Interface mutations in a minibinder against Sel1 from Stappiaceae

The starting design is a 65-residue minibinder that lays its first helix across a largely helical surface of the target, Sel1 from Stappiaceae, with further contacts from its leading loop and second helix. Nothing here is measured in the laboratory: the structures and all effects on binding are computed predictions.

Target sequence: MARYEVHSEELAGFGESQMSADILFQMGLDSACGRNGFTDLVTAHKWFNIAALKGNKAAVQYRKEISDEMTREEIAEAQRSAREWLSMH

Starting binder sequence: NLADTPMSIRLVRMGIRAYKEQIALYKEILAAGQGDPEVTRAKIASREDTLAWDQEVLKAKLAAQ

Co-folded model of the target and the binder:
Amino acid sequence: MARYEVHSEELAGFGESQMSADILFQMGLDSACGRNGFTDLVTAHKWFNIAALKGNKAAVQYRKEISDEMTREEIAEAQRSAREWLSMH
Amino acid sequence: NLADTPMSIRLVRMGIRAYKEQIALYKEILAAGQGDPEVTRAKIASREDTLAWDQEVLKAKLAAQ
Repeated sequence: MARYEVHSEELAGFGESQMSADILFQMGLDSACGRNGFTDLVTAHKWFNIAALKGNKAAVQYRKEISDEMTREEIAEAQRSAREWLSMH
Repeated sequence: NLADTPMSIRLVRMGIRAYKEQIALYKEILAAGQGDPEVTRAKIASREDTLAWDQEVLKAKLAAQ
């Protein structure tokens, strides 16, 4: 599975875990309110969940804020997707 | 039509706040000489672009009320 890796440059300035968490937080923020004309809150919630587990404190608050715009089913799907992602990475 | 984008006004305001906070943090990091300045400047530029777009979306949505 080929993916663009952004982590190496950010790891130079921070600890490896915190750098990964900050990248995931950014992906969540961009999914919720990035420049592409649509919002994917399930994906945003997924990335905020993973970022919070990896130590990004801001992700906790933003996850809570977007949850107010989500159904219970969407939140459950985001949680399942986060667990699946963590099992593979 | 920016007023018709799917983001709610609440989410647009959240985004504006978030990107402003990120820009402020990265400017502090740049001034402190921490990290790679080329990377930090790129992060600032990217967030400034998104912030400007979100501000235009907010303006359009408020005008449409």

Along the binder's first helix, Leu11, Met14, Ala18 and Tyr19 cover a patch that includes target Leu29, Cys33, Leu41, Tyr62 and Ile66. Binder Ser8, Arg10 and Arg17 face an acidic strip made of target Glu65, Asp68 and Glu69, while Pro6, Met7, Thr50 and Trp53 meet the target loop running from Cys33 to Thr39. Each round mutates the reference, meaning the best design so far, and is compared with it.

Round 1 combines Arg10Gln and Lys43Tyr. Arg10 forms a salt bridge with target Asp68 and a hydrogen bond to the backbone of Glu65, whereas Lys43, in the second helix, has no stable partner on the target. The variant ranks far lower and is dropped. The binder shifts, Gln10 only grazes target Glu69, and Tyr43 meets target Gln26. Losing a positive charge beside the acidic strip is a plausible cause, although the two mutations are not separated.

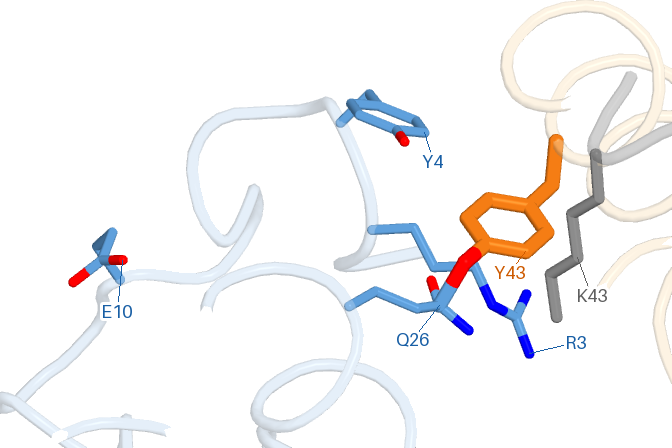
Lys43Tyr with target Arg3, Tyr4, Glu10 and Gln26, showing the old side chain in gray, the new one in orange and target residues in blue. In every panel, a dashed line is a polar contact in that particular model; the text goes by what most predictions agree on, which may be fewer bonds.

Round 2 makes Arg17Glu and Tyr19Leu in the first helix. Arg17 pairs with target Glu65, and Tyr19 rests against target Leu29 and Cys33 while hydrogen bonding to Asp30. Together the mutations are expected to hurt greatly. The binder can no longer be placed reliably, so its new contacts are unknown. Repulsion between the glutamates and loss of the tyrosine's hydrogen bond may both contribute.

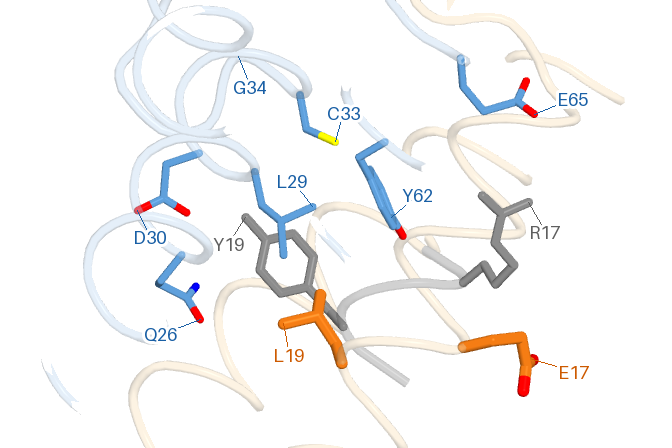
Tyr19Leu and Arg17Glu with target residues including Leu29, Asp30, Cys33 and Glu65.

Round 3 introduces Gly15Leu, at a first-helix glycine that only brushes target Cys33. This design ranks higher and becomes the reference. Leu15 nestles against target Leu29, Ala32 and Cys33, and several neighboring contacts rearrange. The leucine probably fills a hydrophobic space that glycine leaves empty, and it may also steady the helix.

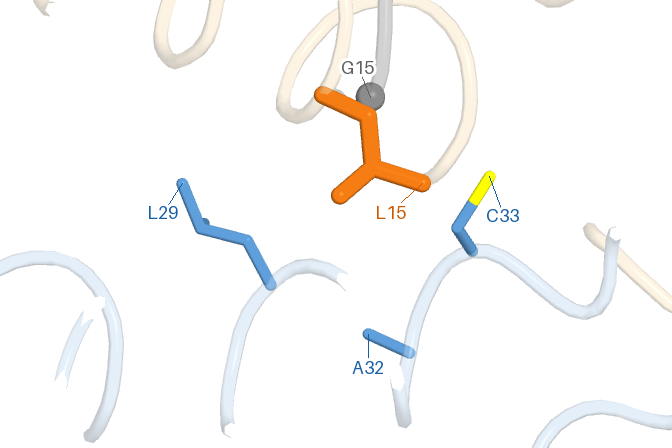
Gly15Leu with target Leu29, Ala32 and Cys33.

Round 4 tests Asn1Ser at the binder's amino terminus, which makes no lasting contact with the target. The ranking is essentially unchanged, and Asn1 stays. Serine finds no partner either, as might be expected of a polar exchange away from the interface.

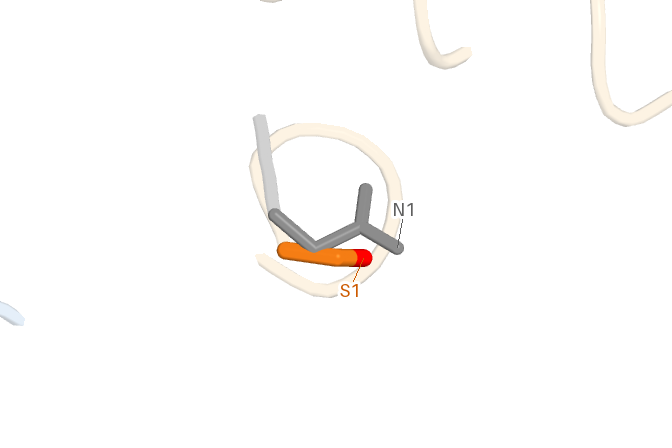
Asn1Ser, with no target residue near enough to be drawn.

In round 5, Leu11Ile alters a first-helix residue that now sits loosely among target Ala32, Thr39, Leu41, Ile66 and Glu69. It is expected neither to help nor to hurt, and is not kept. Ile11 lies more closely against target Ile66 and Glu69, but the site seems to accept either hydrophobic shape.

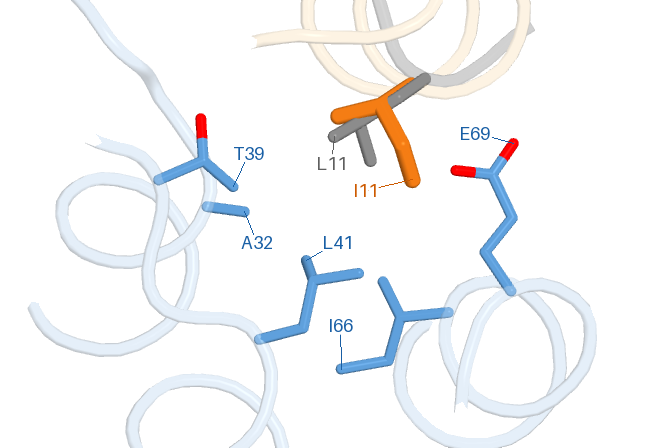
Leu11Ile with target Ala32, Thr39, Leu41, Ile66 and Glu69.

Round 6 pairs Arg17Gln with Asp54Glu. Arg17 holds a salt bridge to target Glu65 and a hydrogen bond to Tyr62, while Asp54, in the second helix, skims target Cys33. The pair ranks below the reference. Gln17 retains only a faint contact with target Tyr62, and Glu54 remains as peripheral as the aspartate. The lost arginine interactions are therefore the likelier cause, though this is not isolated.

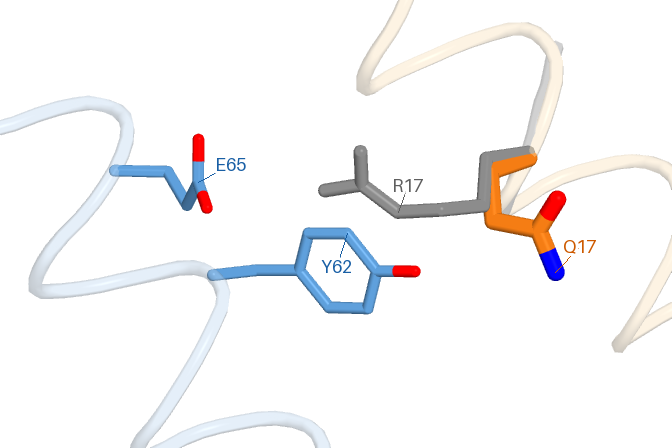
Arg17Gln with target Tyr62 and Glu65.

Round 7 makes Ser8Thr in the leading loop, where the serine hydrogen bonds to target Glu69. The result is about level with the reference, which is retained. Thr8 preserves the bond and adds some packing against the same glutamate, suggesting that the shared hydroxyl suffices and the extra methyl adds little.

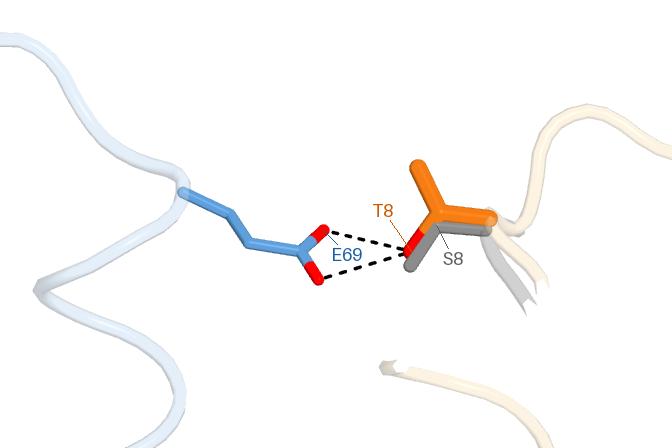
Ser8Thr with target Glu69.

Round 8 applies Arg10Glu and Arg17Leu. In the reference, Arg10 forms salt bridges with target Asp68 and Glu69, and Arg17 engages target Glu65 and Tyr62. A large drop in rank follows, and no dependable arrangement of the complex emerges. Removing both positive charges and placing a negative one at the acidic strip probably destroys the electrostatic match.

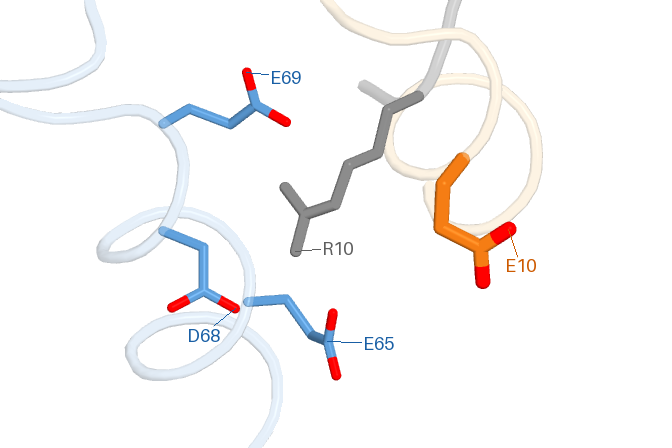
Arg10Glu with target Glu65, Asp68 and Glu69.

Round 9 tests Leu11Asn, replacing the leucine whose light contacts include target Ala32, Leu41 and Ile66. The mutation is expected to hurt. Asn11 hydrogen bonds to target Thr39 and touches Cys33, but the binder moves: Ser8 loses target Glu69, Met14 loses target Ile66, and Leu15 loses target Ala32. Since isoleucine is tolerated, polarity is the likely problem, with the amide gaining a partner at its neighbors' expense.

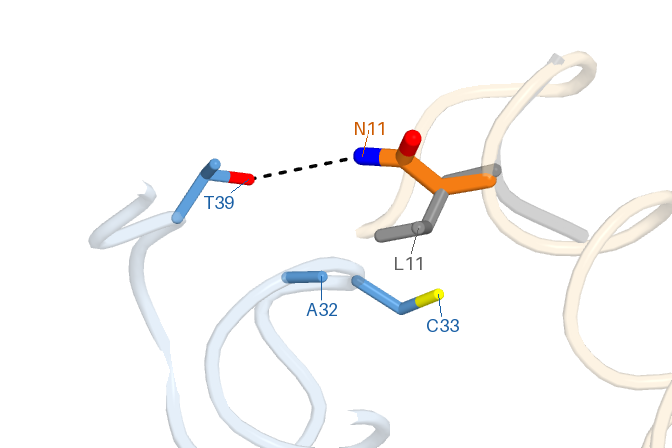
Leu11Asn with target Ala32, Cys33 and Thr39, the old binder superimposed on the new pose.

In round 10, Met7Ile changes a loop residue that leans on target Cys33. The rank hardly moves, and methionine stays. Ile7 makes only glancing contacts with target Ala32, Cys33 and Thr39, while binder Leu11 settles against target Ile66 and Glu69. These small changes may offset one another.

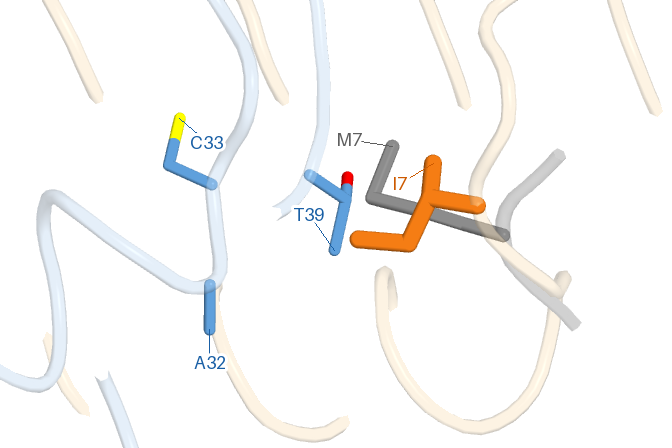
Met7Ile with target Ala32, Cys33 and Thr39.

Round 11 introduces Tyr19Lys, where the tyrosine covers target Leu29 and hydrogen bonds to Asp30. The variant ranks lower. Lys19 scarcely reaches target Leu29 and forms no salt bridge with Asp30, despite the complementary charge. A flexible chain appears to be a poor substitute for a ring that supplies both a packing surface and a positioned hydroxyl.

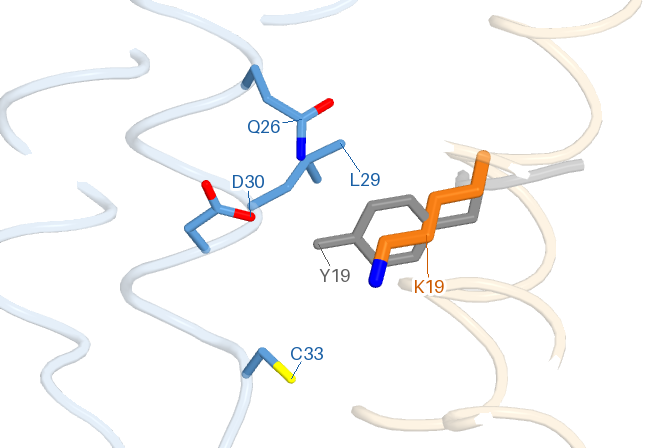
Tyr19Lys with target Gln26, Leu29, Asp30 and Cys33.

Round 12 combines Ala18Lys and Trp53Arg. Ala18 sits against target Leu29 and Tyr62, and Trp53, in the second helix, lies along target Cys33, Gly34 and Arg35. No net effect is expected, and neither mutation is carried forward. In a shifted complex, Lys18 keeps the alanine's partners and adds target Phe25, presumably through its hydrocarbon stem, while Arg53 has no steady hold on the target. A gain at one site could mask a loss at the other.

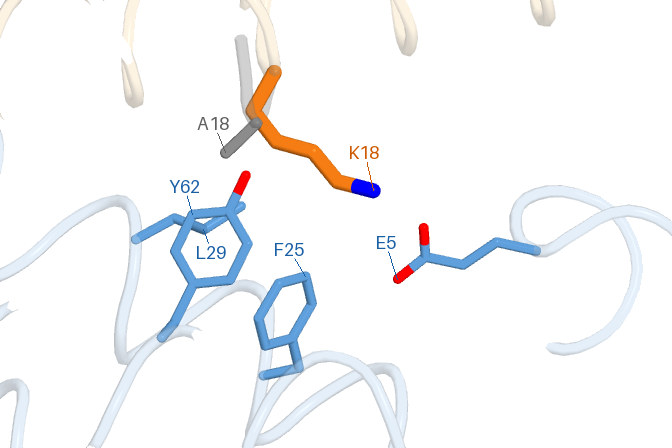
Ala18Lys with target Glu5, Phe25, Leu29 and Tyr62.

Round 13 makes Gln22Val and Leu25Lys, farther along the first helix. Gln22 contacts target Phe25, while binder Leu25 has no consistent target contact. The combination is expected to help and becomes the reference, retaining Leu15. Val22 fits against target Phe25 and Gln26, and Lys25 forms a salt bridge with target Asp22. Binder Tyr26 also replaces binder Arg47 as the hydrogen-bonding partner of target Gln26. The gain may come from compact nonpolar packing, the added charge pair or both.

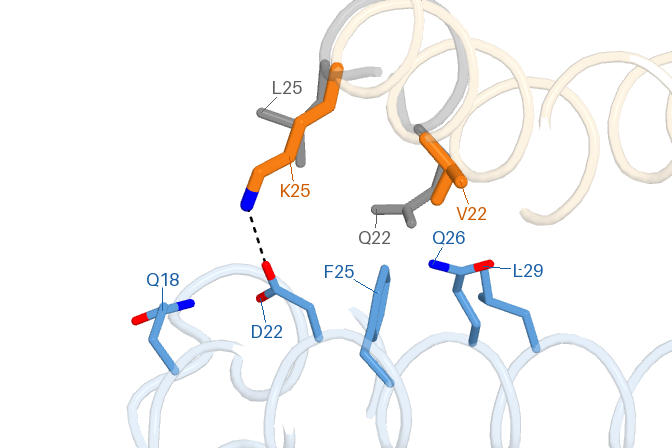
Gln22Val and Leu25Lys with target Gln18, Asp22, Phe25, Gln26 and Leu29.

Round 14 tests Ala18Ser, at the alanine adjoining target Leu29 and Tyr62. This design ranks below the reference. Ser18 touches the same residues, so the contacts do not explain the result. A hydroxyl may be costly to bury so near the backbone, where alanine and lysine both offer hydrocarbon, and serine also favors helices less.

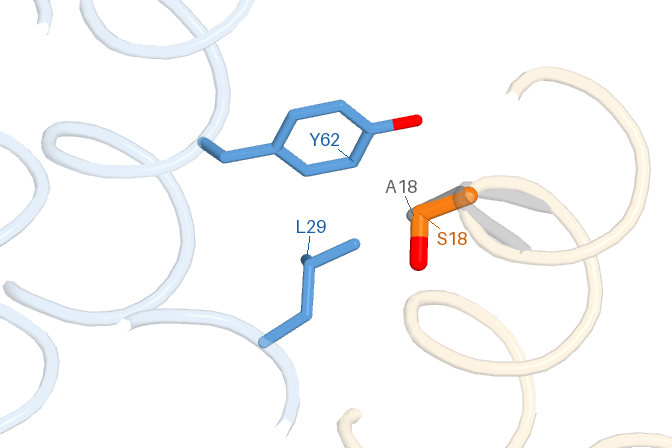
Ala18Ser with target Leu29 and Tyr62.

In round 15, Asp49Tyr replaces a second-helix residue that forms a salt bridge with target Arg35. The two designs rank about equally, so Asp49 remains. Tyr49 lies against that arginine, and binder Thr50 gains a hydrogen bond to it, which may compensate for the lost charge pair.

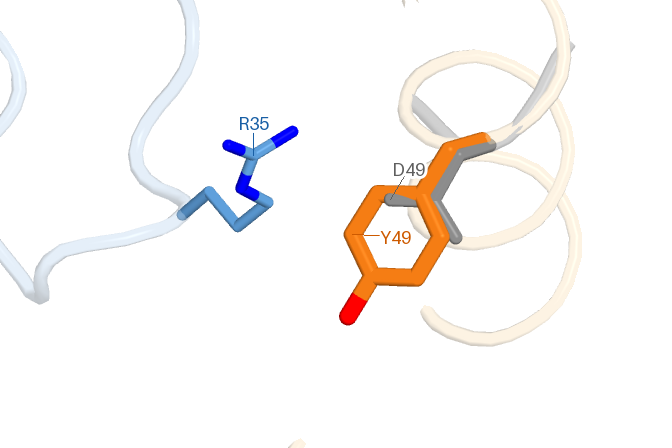
Asp49Tyr with target Arg35.

Round 16 applies Met14Asp and Asp54Phe. Met14 lies among target Tyr62, Glu65 and Ile66, whereas Asp54 has marginal contact with target Cys33. The variant ranks far lower, and its position on the target is too uncertain to assign contacts. Aspartate at position 14 is the stronger suspect, since it removes hydrophobic bulk and brings a negative charge near target Glu65, but Phe54 may contribute.

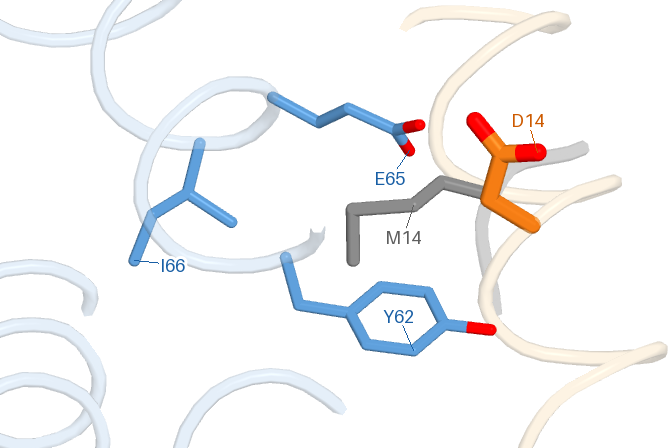
Met14Asp with target Tyr62, Glu65 and Ile66.

Round 17 pairs Tyr19Arg with Trp53Phe. Tyr19 now hydrogen bonds to the backbone of target Leu29 and Asp30 as well as contacting both side chains, and Trp53 spans target Cys33 to Arg35. The mutations are expected to hurt, and the reference stands. Arg19 keeps contact with target Leu29, gains a salt bridge to Asp30 and bonds to the Cys33 backbone, while Phe53 reaches only target Cys33. The new interactions apparently fail to offset the loss of the tyrosine's bonds, the reduced loop coverage or both.

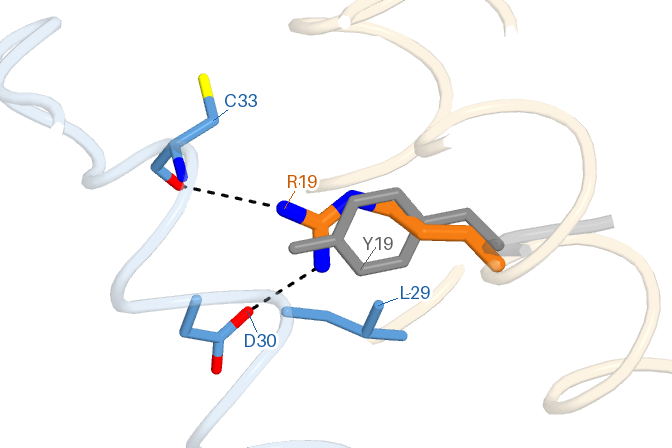
Tyr19Arg with target Leu29, Asp30 and Cys33.

The best design overall is the one from round 13, carrying Gly15Leu, Gln22Val and Leu25Lys. It ranks far higher than the starting design, and its interface is predicted with confidence.

Final binder sequence: NLADTPMSIRLVRMLIRAYKEVIAKYKEILAAGQGDPEVTRAKIASREDTLAWDQEVLKAKLAAQ

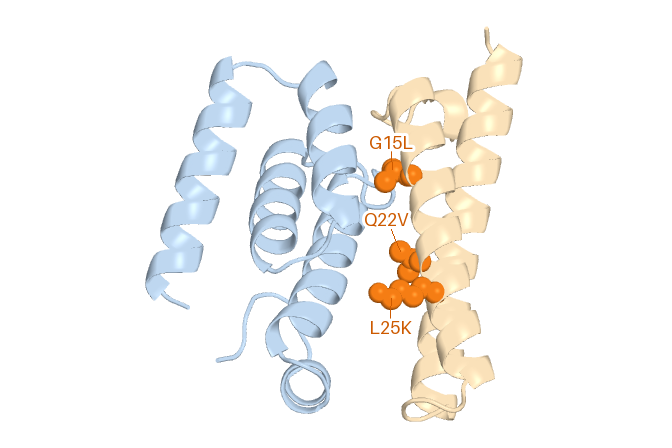
The final complex, with the target in pale blue, the binder in pale orange and side chains that differ from the start as orange spheres.

Against this target, the predictions favor a helix with a hydrophobic center and charged flanks. The clearest single gain is leucine at binder position 15, facing target Leu29, Ala32 and Cys33. Around it, they favor leucine or isoleucine at 11, alanine over serine at 18, and tyrosine at 19 beside target Leu29 and Asp30. Evidence from paired mutations also supports methionine at 14, arginines at 10 and 17 against the target's acidic strip, and valine at 22 together with lysine at 25, facing target Phe25 and Asp22 respectively.

Binder positions 1, 7, 8 and 49 tolerate the replacements tried without benefiting from them. The changes to avoid, according to the predictions, are short polar or acidic side chains in the hydrophobic center, neutral or negative replacements for the two arginines, and the exchange of Tyr19 for a flexible, positively charged residue.